# A helical minibinder against the sheet and tail of single-stranded DNA-binding protein

A phenylalanine ends the chain of our target, an aromatic ring at the tip of an acidic tail. The target is a single-stranded DNA-binding protein from the Terrabacteria group, and the binder is a helical miniprotein of 83 residues. None of these binders has been made or assayed; structures and binding effects alike are predictions.

Target sequence: MALCKVMIIGNLGADPEMRYTPSGRPVTELRVAVNQSTKNQQTGEWVEATDWFRVSIWGDRAERAAENLRKGIRVFVEGRFKTREYESRDGQKRTSLEITADSLVNLEKRTREEGEGEFAAAAAPARQPAGNGGNAPRGGFDDTELDDLPF

Starting binder: DDDMSDEEFKRRAKRFFRRLARRGGRRGYRNAMFLLPALDSDDPGSLPAFYRLAAVLLGKPGDMSPEEFRRRFRRFIRRLPHR

The two are predicted to dock like this:
Amino acid sequence: MALCKVMIIGNLGADPEMRYTPSGRPVTELRVAVNQSTKNQQTGEWVEATDWFRVSIWGDRAERAAENLRKGIRVFVEGRFKTREYESRDGQKRTSLEITADSLVNLEKRTREEGEGEFAAAAAPARQPAGNGGNAPRGGFDDTELDDLPF
Amino acid sequence: DDDMSDEEFKRRAKRFFRRLARRGGRRGYRNAMFLLPALDSDDPGSLPAFYRLAAVLLGKPGDMSPEEFRRRFRRFIRRLPHR
Repeated sequence: MALCKVMIIGNLGADPEMRYTPSGRPVTELRVAVNQSTKNQQTGEWVEATDWFRVSIWGDRAERAAENLRKGIRVFVEGRFKTREYESRDGQKRTSLEITADSLVNLEKRTREEGEGEFAAAAAPARQPAGNGGNAPRGGFDDTELDDLPF
Repeated sequence: DDDMSDEEFKRRAKRFFRRLARRGGRRGYRNAMFLLPALDSDDPGSLPAFYRLAAVLLGKPGDMSPEEFRRRFRRFIRRLPHR
């Protein structure tokens, strides 16, 4: 047997649609937009594209998704992926990008960042961000911290 | 070693990635923009999602188990200077 799993981060293009199957199982469908810029290898031009994913969430999580999500909210989804061919109303063949969610996470911020905790002082120096240096030395110094990761 | 609570981990990890977003280059900024929302979310699945995203975005070695990745990452975050 085969396995195909994907992870996406995107935004809901519509409010969740929840329904129940004939057996009474709840399922919620999300329409998730994933925007990417890609370079056309033939022309060298950058092209923006949006991939629309149809995400199904089953069971108790379906009800929570329908209750807590709305159009525009940013989500992380991980799940099993498949494509489905269908014919649109104008007779054109189209491919549906479908995910059955194993994980769904609401990435909407709940509060404003600064001033929330005692360590909000770390956010106080907003005026000295990278612009302060003008000499962001060698363009990659802070990215070098990524190279120090122990993996 | 899990002597650091999840709340403490999130607090320190947010500090690290916020600094990276302010001072980092393109790679640091992009990684922070994907990872910070997971650290800031109230969703109970947000911390597991953070580790999944971190493994992909930061390059977990394929032969390292997810549990060892999590352990090493938490150790790294715990040992960061407070400044």

Helix 4 of the binder and the residues just before it cup the target's Leu149, Pro150 and Phe151, while binder arginines meet the acidic stretch upstream. Helices 2 and 3 lie on the target's sheet, over Met7, Ile9, Phe76 and Val105. Each variant is compared with the working design, the best so far, which at first is this starting binder.

## The acidic tail and the loop beside the sheet

We begin with arginine 19 to glycine in helix 1, where the arginine forms a salt bridge with target Glu145. For this variant, the predicted affinity holds steady. Glycine makes no lasting contact, but binder Arg23 takes up the bridge to Glu145, which may cover the loss. The working design keeps Arg19.

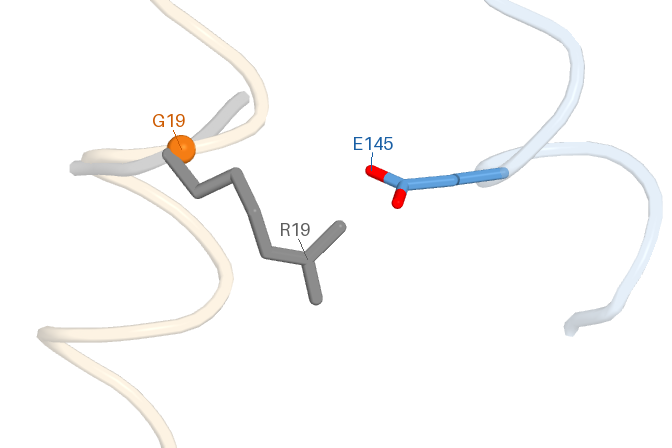
Arginine 19 to glycine beside target Glu145, with the old side chain in gray, the new residue in orange and the target's residues in blue. Dashes in these pictures mark polar contacts in a single prediction; some don't hold up in repeat predictions, and the text doesn't count them.

Binder Asp43, in the loop after helix 2, rests on target Val105 and hydrogen-bonds to the backbone of target Asn106. When it comes to aspartate 43 to methionine, modelled binding stays where it was. Methionine lies against Asn106 without the hydrogen bond, so that bond alone seems dispensable. Asp43 stays.

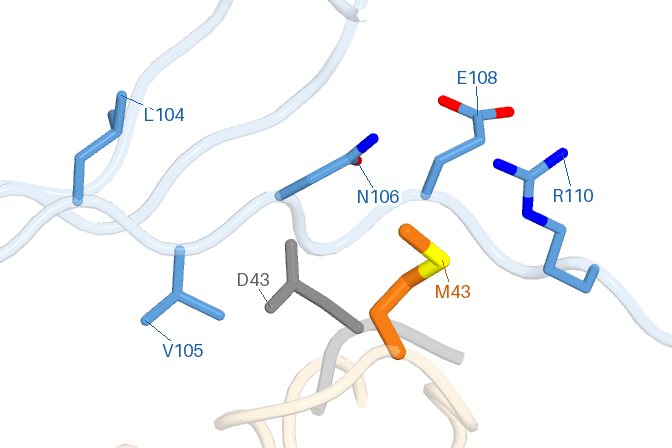
Aspartate 43 to methionine, with target Val105 and Asn106.

Arginine 23 to glutamate reverses a charge in helix 1, at a residue that only grazes target Asp142. In the prediction, it seems binding-neutral. The binder shifts, Glu23 brushes target Phe141, and contacts with target Asp143, Glu145 and Leu146 are lost elsewhere. The contacts do not explain why this costs so little, and the replacement is set aside.

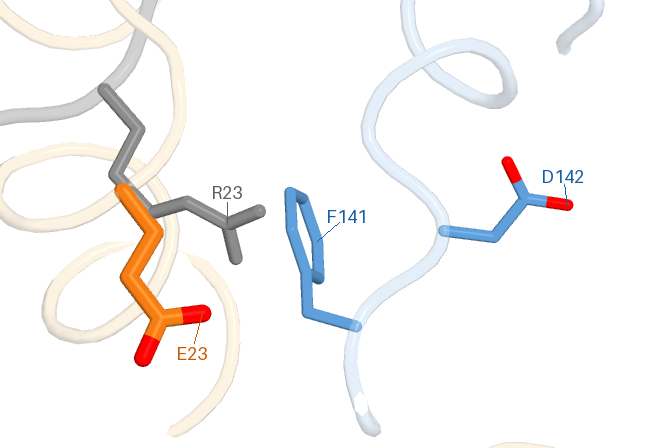
Arginine 23 to glutamate near target Phe141 and Asp142.

Aspartate 42 to glutamate lengthens a loop residue that pairs with target Arg110. Computationally, this variant binds comparably to the working design. Glutamate keeps the salt bridge and adds packing against Arg110, but it also approaches the like charge of target Glu113, and the effects may cancel. Asp42 is retained.

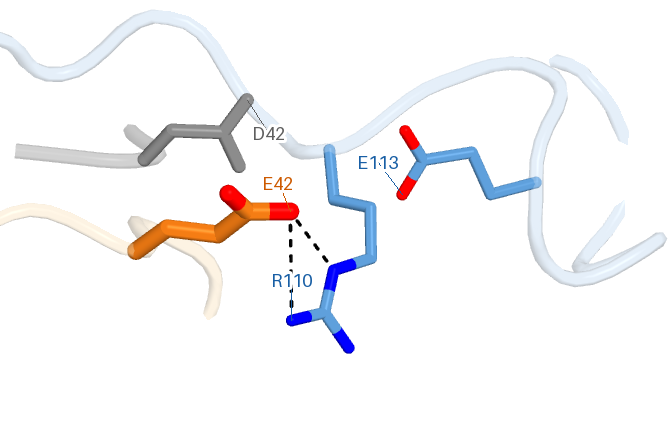
Aspartate 42 to glutamate, with target Arg110 and Glu113.

Next, alanine 49 to glycine comes with arginine 72 to leucine. Ala49 in helix 3 sits on target Phe76 and Val105, while Arg72 in helix 4 lies against target Pro150 and hydrogen-bonds to its backbone. What the pair does to predicted binding is weaken it, and both are dropped. The binder can no longer be placed reliably, so there are no new contacts to read. Glycine may loosen the helix and leucine cannot make the side-chain hydrogen bond, but neither can be singled out.

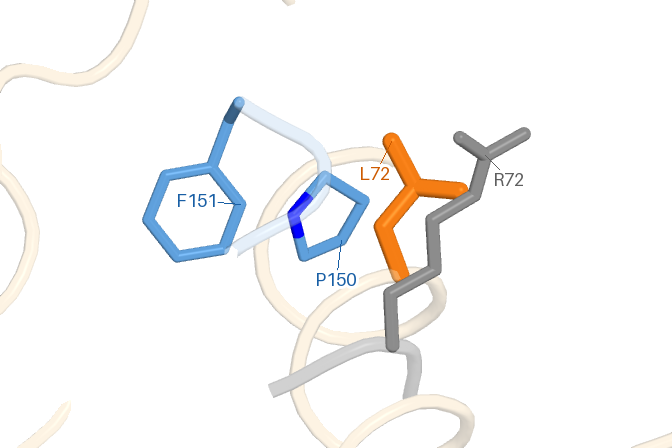
Arginine 72 to leucine, with target Pro150 and Phe151.

Serine 41 to glutamate and aspartate 43 to leucine alter loop residues that both hydrogen-bond to the backbone of target Asn106, with Asp43 also touching target Val105. For this variant, the predicted affinity declines steeply, and the working design is unchanged. No dependable binding mode emerges. Since methionine is tolerated at 43, the trouble may be losing both bonds together, or a poor fit of either new side chain.

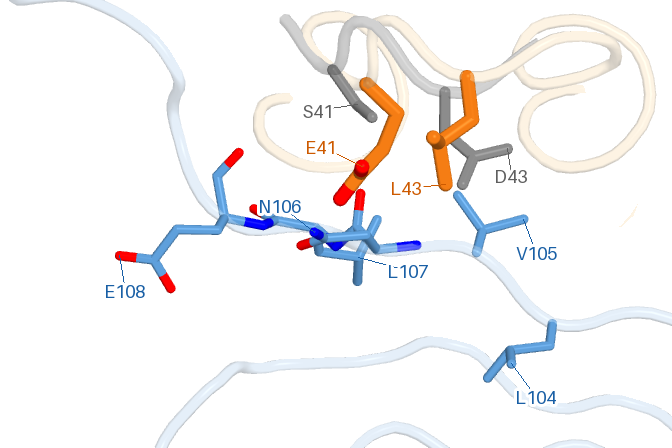
Serine 41 to glutamate and aspartate 43 to leucine, laid onto the earlier design's pose beside target Val105, Asn106 and Leu107.

## The face of the sheet and the linker to the tail

Alanine 38 to leucine enlarges a helix 2 residue that only just reaches target Leu107. Here, modelled binding to the target gets better. Leucine settles against target Phe76, Val105 and Leu107, probably burying hydrophobic surface that a methyl group leaves open. The binder shifts, giving up some contacts with the tail and Val105 elsewhere, while its Arg52 gains a hydrogen bond to target Ser103. Leu38 enters the working design.

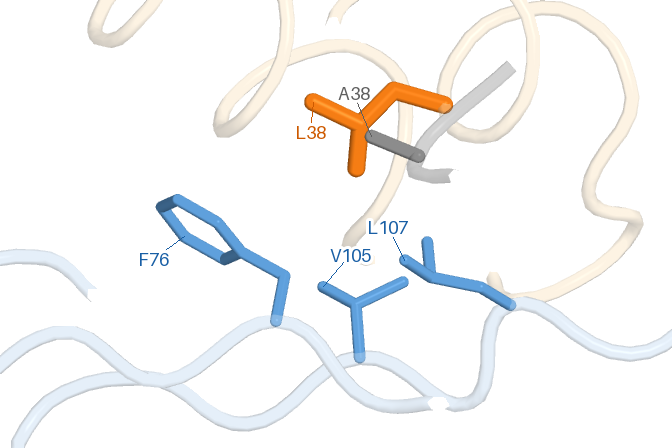
Alanine 38 to leucine, with target Phe76, Val105 and Leu107.

In this pose, binder Leu53 in helix 3 rests on target Met7 and Phe76. Changing leucine 53 to valine seems to hurt computed binding. Valine touches target Ile9 and Phe76 instead, the binder moves, and its Arg27 loses a salt bridge to target Asp147. A shorter, beta-branched side chain probably suits both the patch and the helix less well, so we keep leucine.

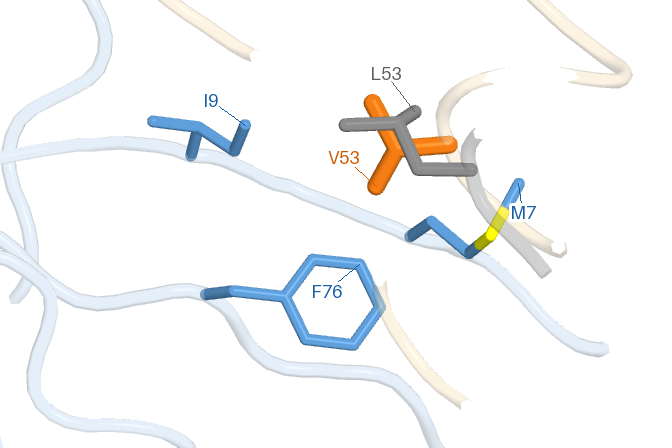
Leucine 53 to valine, with target Met7, Ile9 and Phe76.

Tyrosine 29 to phenylalanine and phenylalanine 73 to tyrosine take a hydroxyl from helix 2 and add one to helix 4. Tyr29 hydrogen-bonds to the backbone of target Ala123, and Phe73 touches target Phe151. Computationally, the binder carrying both is on a par with the working design. In a shifted pose, Phe29 leans on Ala123 and Tyr73 on target Pro150, so new packing may offset what is lost. Neither is carried forward.

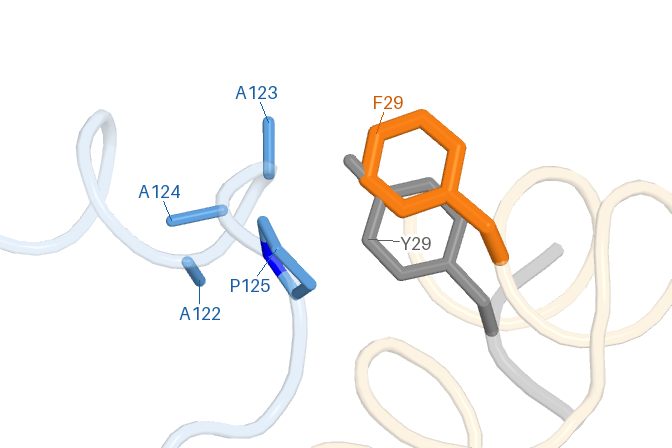
Tyrosine 29 to phenylalanine along target Ala122 to Pro125.

Leucine 53 to methionine puts a flexible chain where leucine meets target Met7 and Phe76. The predicted effect is to weaken binding, and Leu53 stays. Methionine reaches target Ile9 as well as Met7 and Phe76, so the contacts alone do not explain the result. The binder does shift, which suggests that shape matters more here than reach.

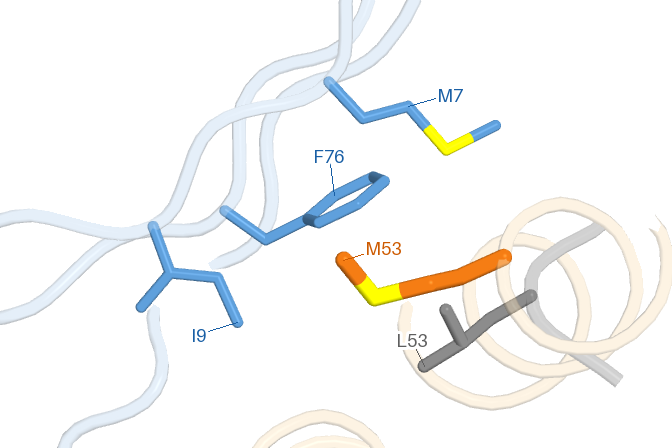
Leucine 53 to methionine, with target Met7, Ile9 and Phe76.

Aspartate 40 to leucine is paired with leucine 53 to histidine. Asp40 in helix 2 skims target Lys109 and Phe119, and Leu53 covers target Met7 and Phe76. For this variant, the expected affinity declines. Leu40 meets target Arg110 and Phe119, and His53 adds target Glu78, but binder Leu38, Val56 and Leu58 lose hold of target Leu107, Met7 and Phe151, respectively. A polar ring on the hydrophobic patch is a plausible cause, though Leu40 may contribute. Both are discarded.

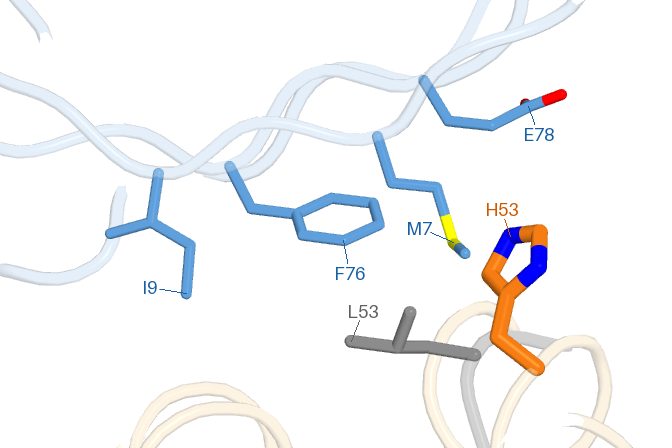
Leucine 53 to histidine, with target Met7, Ile9, Phe76 and Glu78.

Arginine 18 to histidine, in helix 1, comes with arginine 72 to tryptophan. Arg18 only grazes target Ala122, and Arg72 now has just a light touch on target Pro150 and Phe151. With these replacements, predicted binding stays about where it was. Neither new ring keeps a contact, and the binder shifts and sheds some interactions with the tail. Both arginines seem peripheral in this pose, though they remain in the working design.

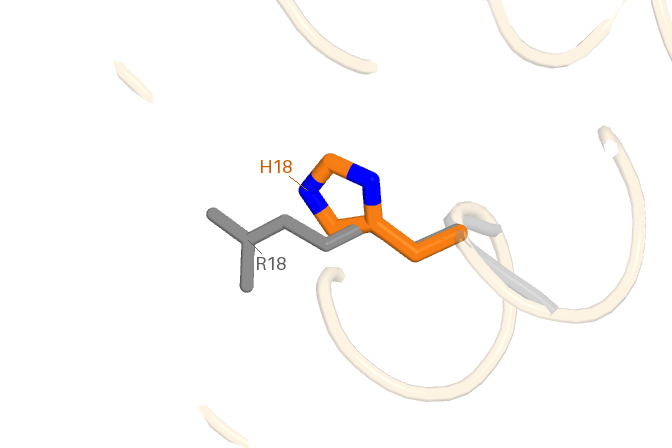
Arginine 18 to histidine, with the old binder laid onto the new pose and no target residue near enough to draw.

Tyrosine 29 to threonine removes the ring whose hydroxyl reaches the backbone of target Ala123. This looks binding-neutral in the model and is not adopted. Threonine finds no steady partner. Taken with the phenylalanine variant, this suggests that the hydrogen bond to the target's linker contributes little.

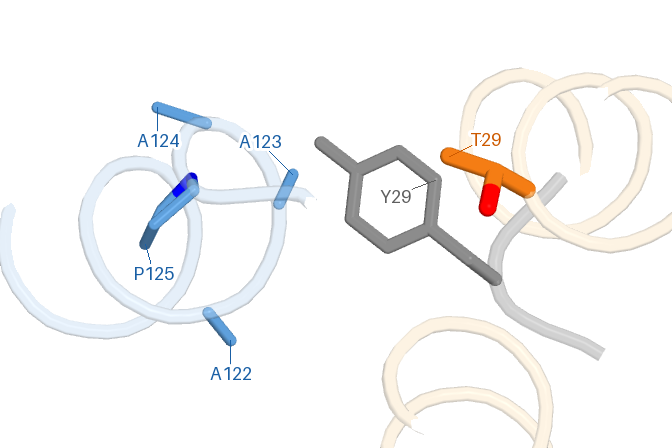
Tyrosine 29 to threonine along target Ala122 to Pro125.

## The tip of the tail and the flanks of helix 2

Serine 46 to alanine, in helix 3, is combined with methionine 64 to tryptophan, in the loop before helix 4. Ser46 is in marginal contact with target Val105, as Met64 is with target Phe151. Computationally, this variant binds more favorably than the working design, and both replacements are carried forward. Ala46 remains marginal, whereas Trp64 and binder Pro61 now press against Phe151, although the binder's own Phe76 lets go of that ring and its Arg27 loses the bridge to target Asp147. Better enclosure of the terminal phenylalanine is a likely reason, but no variant separates the two replacements.

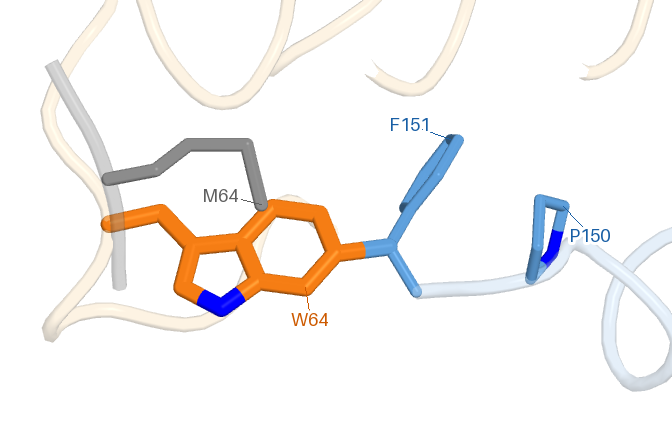
Methionine 64 to tryptophan, with target Pro150 and Phe151.

Proline 37 to glutamate changes a helix 2 residue that lies against target Leu107. What this does to predicted binding is strengthen it greatly. Glutamate runs alongside target Arg74 and forms a salt bridge with it, and in the shifted pose binder Arg26 meets target Trp46. The new charge pair probably accounts for much of the gain, and removing a proline may also steady the helix. Glu37 joins the working design.

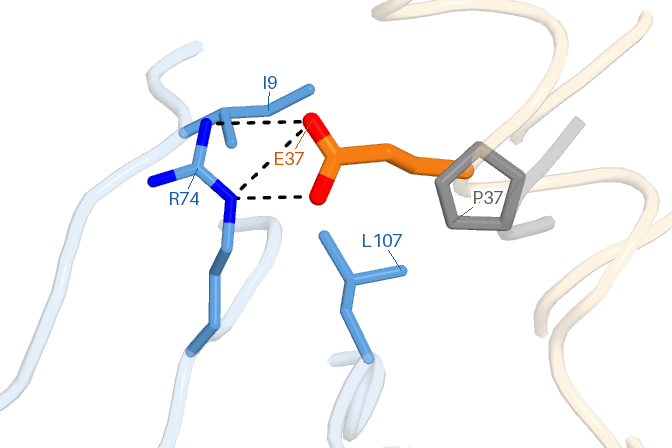
Proline 37 to glutamate, with target Ile9, Arg74 and Leu107.

Serine 41 to alanine takes the hydroxyl from a loop residue that hydrogen-bonds to the backbone of target Asn106 and touches target Leu107. For this variant, the computed affinity holds steady. Alanine still touches Leu107, and binder Asp42 gains a hydrogen bond to the backbone of target Arg110. With binder Asp43 also in place, the loop seems able to spare the hydroxyl. Ser41 stays.

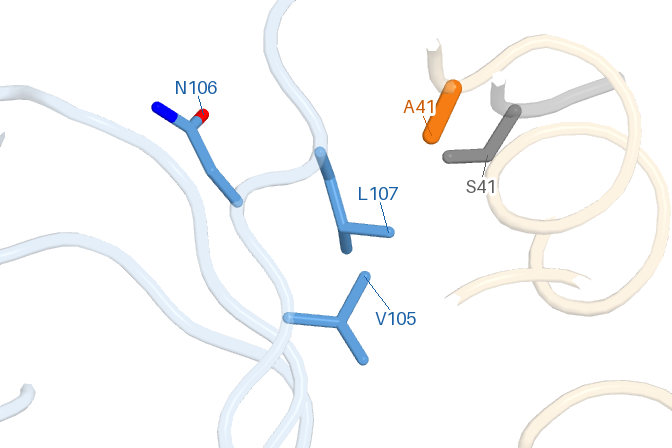
Serine 41 to alanine, with target Val105, Asn106 and Leu107.

Glycine 28 to glutamate adds a side chain where helix 2 brushes target Gly140 and Phe141. As for modelled binding, it stays much as it was. The pose shifts and glutamate makes no lasting contact, perhaps because it can face solvent. The replacement is not kept.

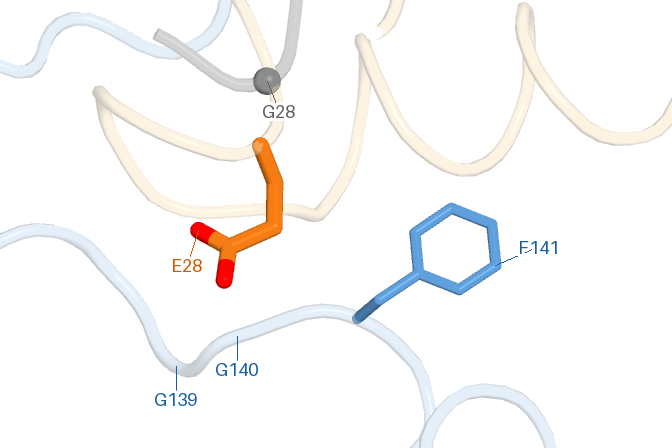
Glycine 28 to glutamate near target Gly139, Gly140 and Phe141.

## The interface as a whole

The best design carries Glu37, Leu38, Ala46 and Trp64. It is predicted to bind far better than the start, and its interface is modelled with confidence.

Final binder: DDDMSDEEFKRRAKRFFRRLARRGGRRGYRNAMFLLELLDSDDPGALPAFYRLAAVLLGKPGDWSPEEFRRRFRRFIRRLPHR

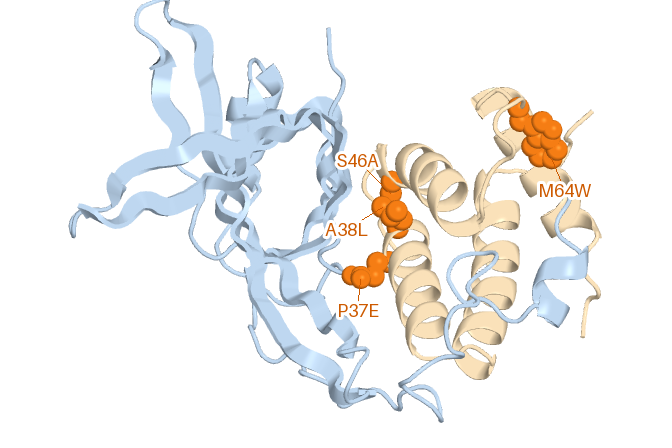
The final complex, with the target in pale blue, the binder in pale orange and the side chains that differ from the start as orange spheres.

On the sheet, the predictions favor close-fitting hydrophobic side chains: leucine at binder position 38 over target Phe76, Val105 and Leu107, and leucine at 53 on target Met7, with binder Phe34 and Ala49 alongside. Beside that patch they favor glutamate at 37, paired with target Arg74, while binder Arg52 pairs with target Glu78.

At the tail, they favor an aromatic cup around target Leu149, Pro150 and Phe151, built from binder Trp64, Phe69, Phe73 and Phe76 with Leu58 and Pro61, though the gain with Trp64 is seen only together with Ala46. Binder positions 18, 19, 23, 28, 29 and 42 tolerate the replacements tried, without predicted benefit.

The predictions argue against valine or methionine at binder position 53, and against the pairs His53 with Leu40 and Gly49 with Leu72. They argue most strongly against Glu41 with Leu43, so it seems prudent to keep Ser41 or Asp43 available to hydrogen-bond to the backbone of target Asn106.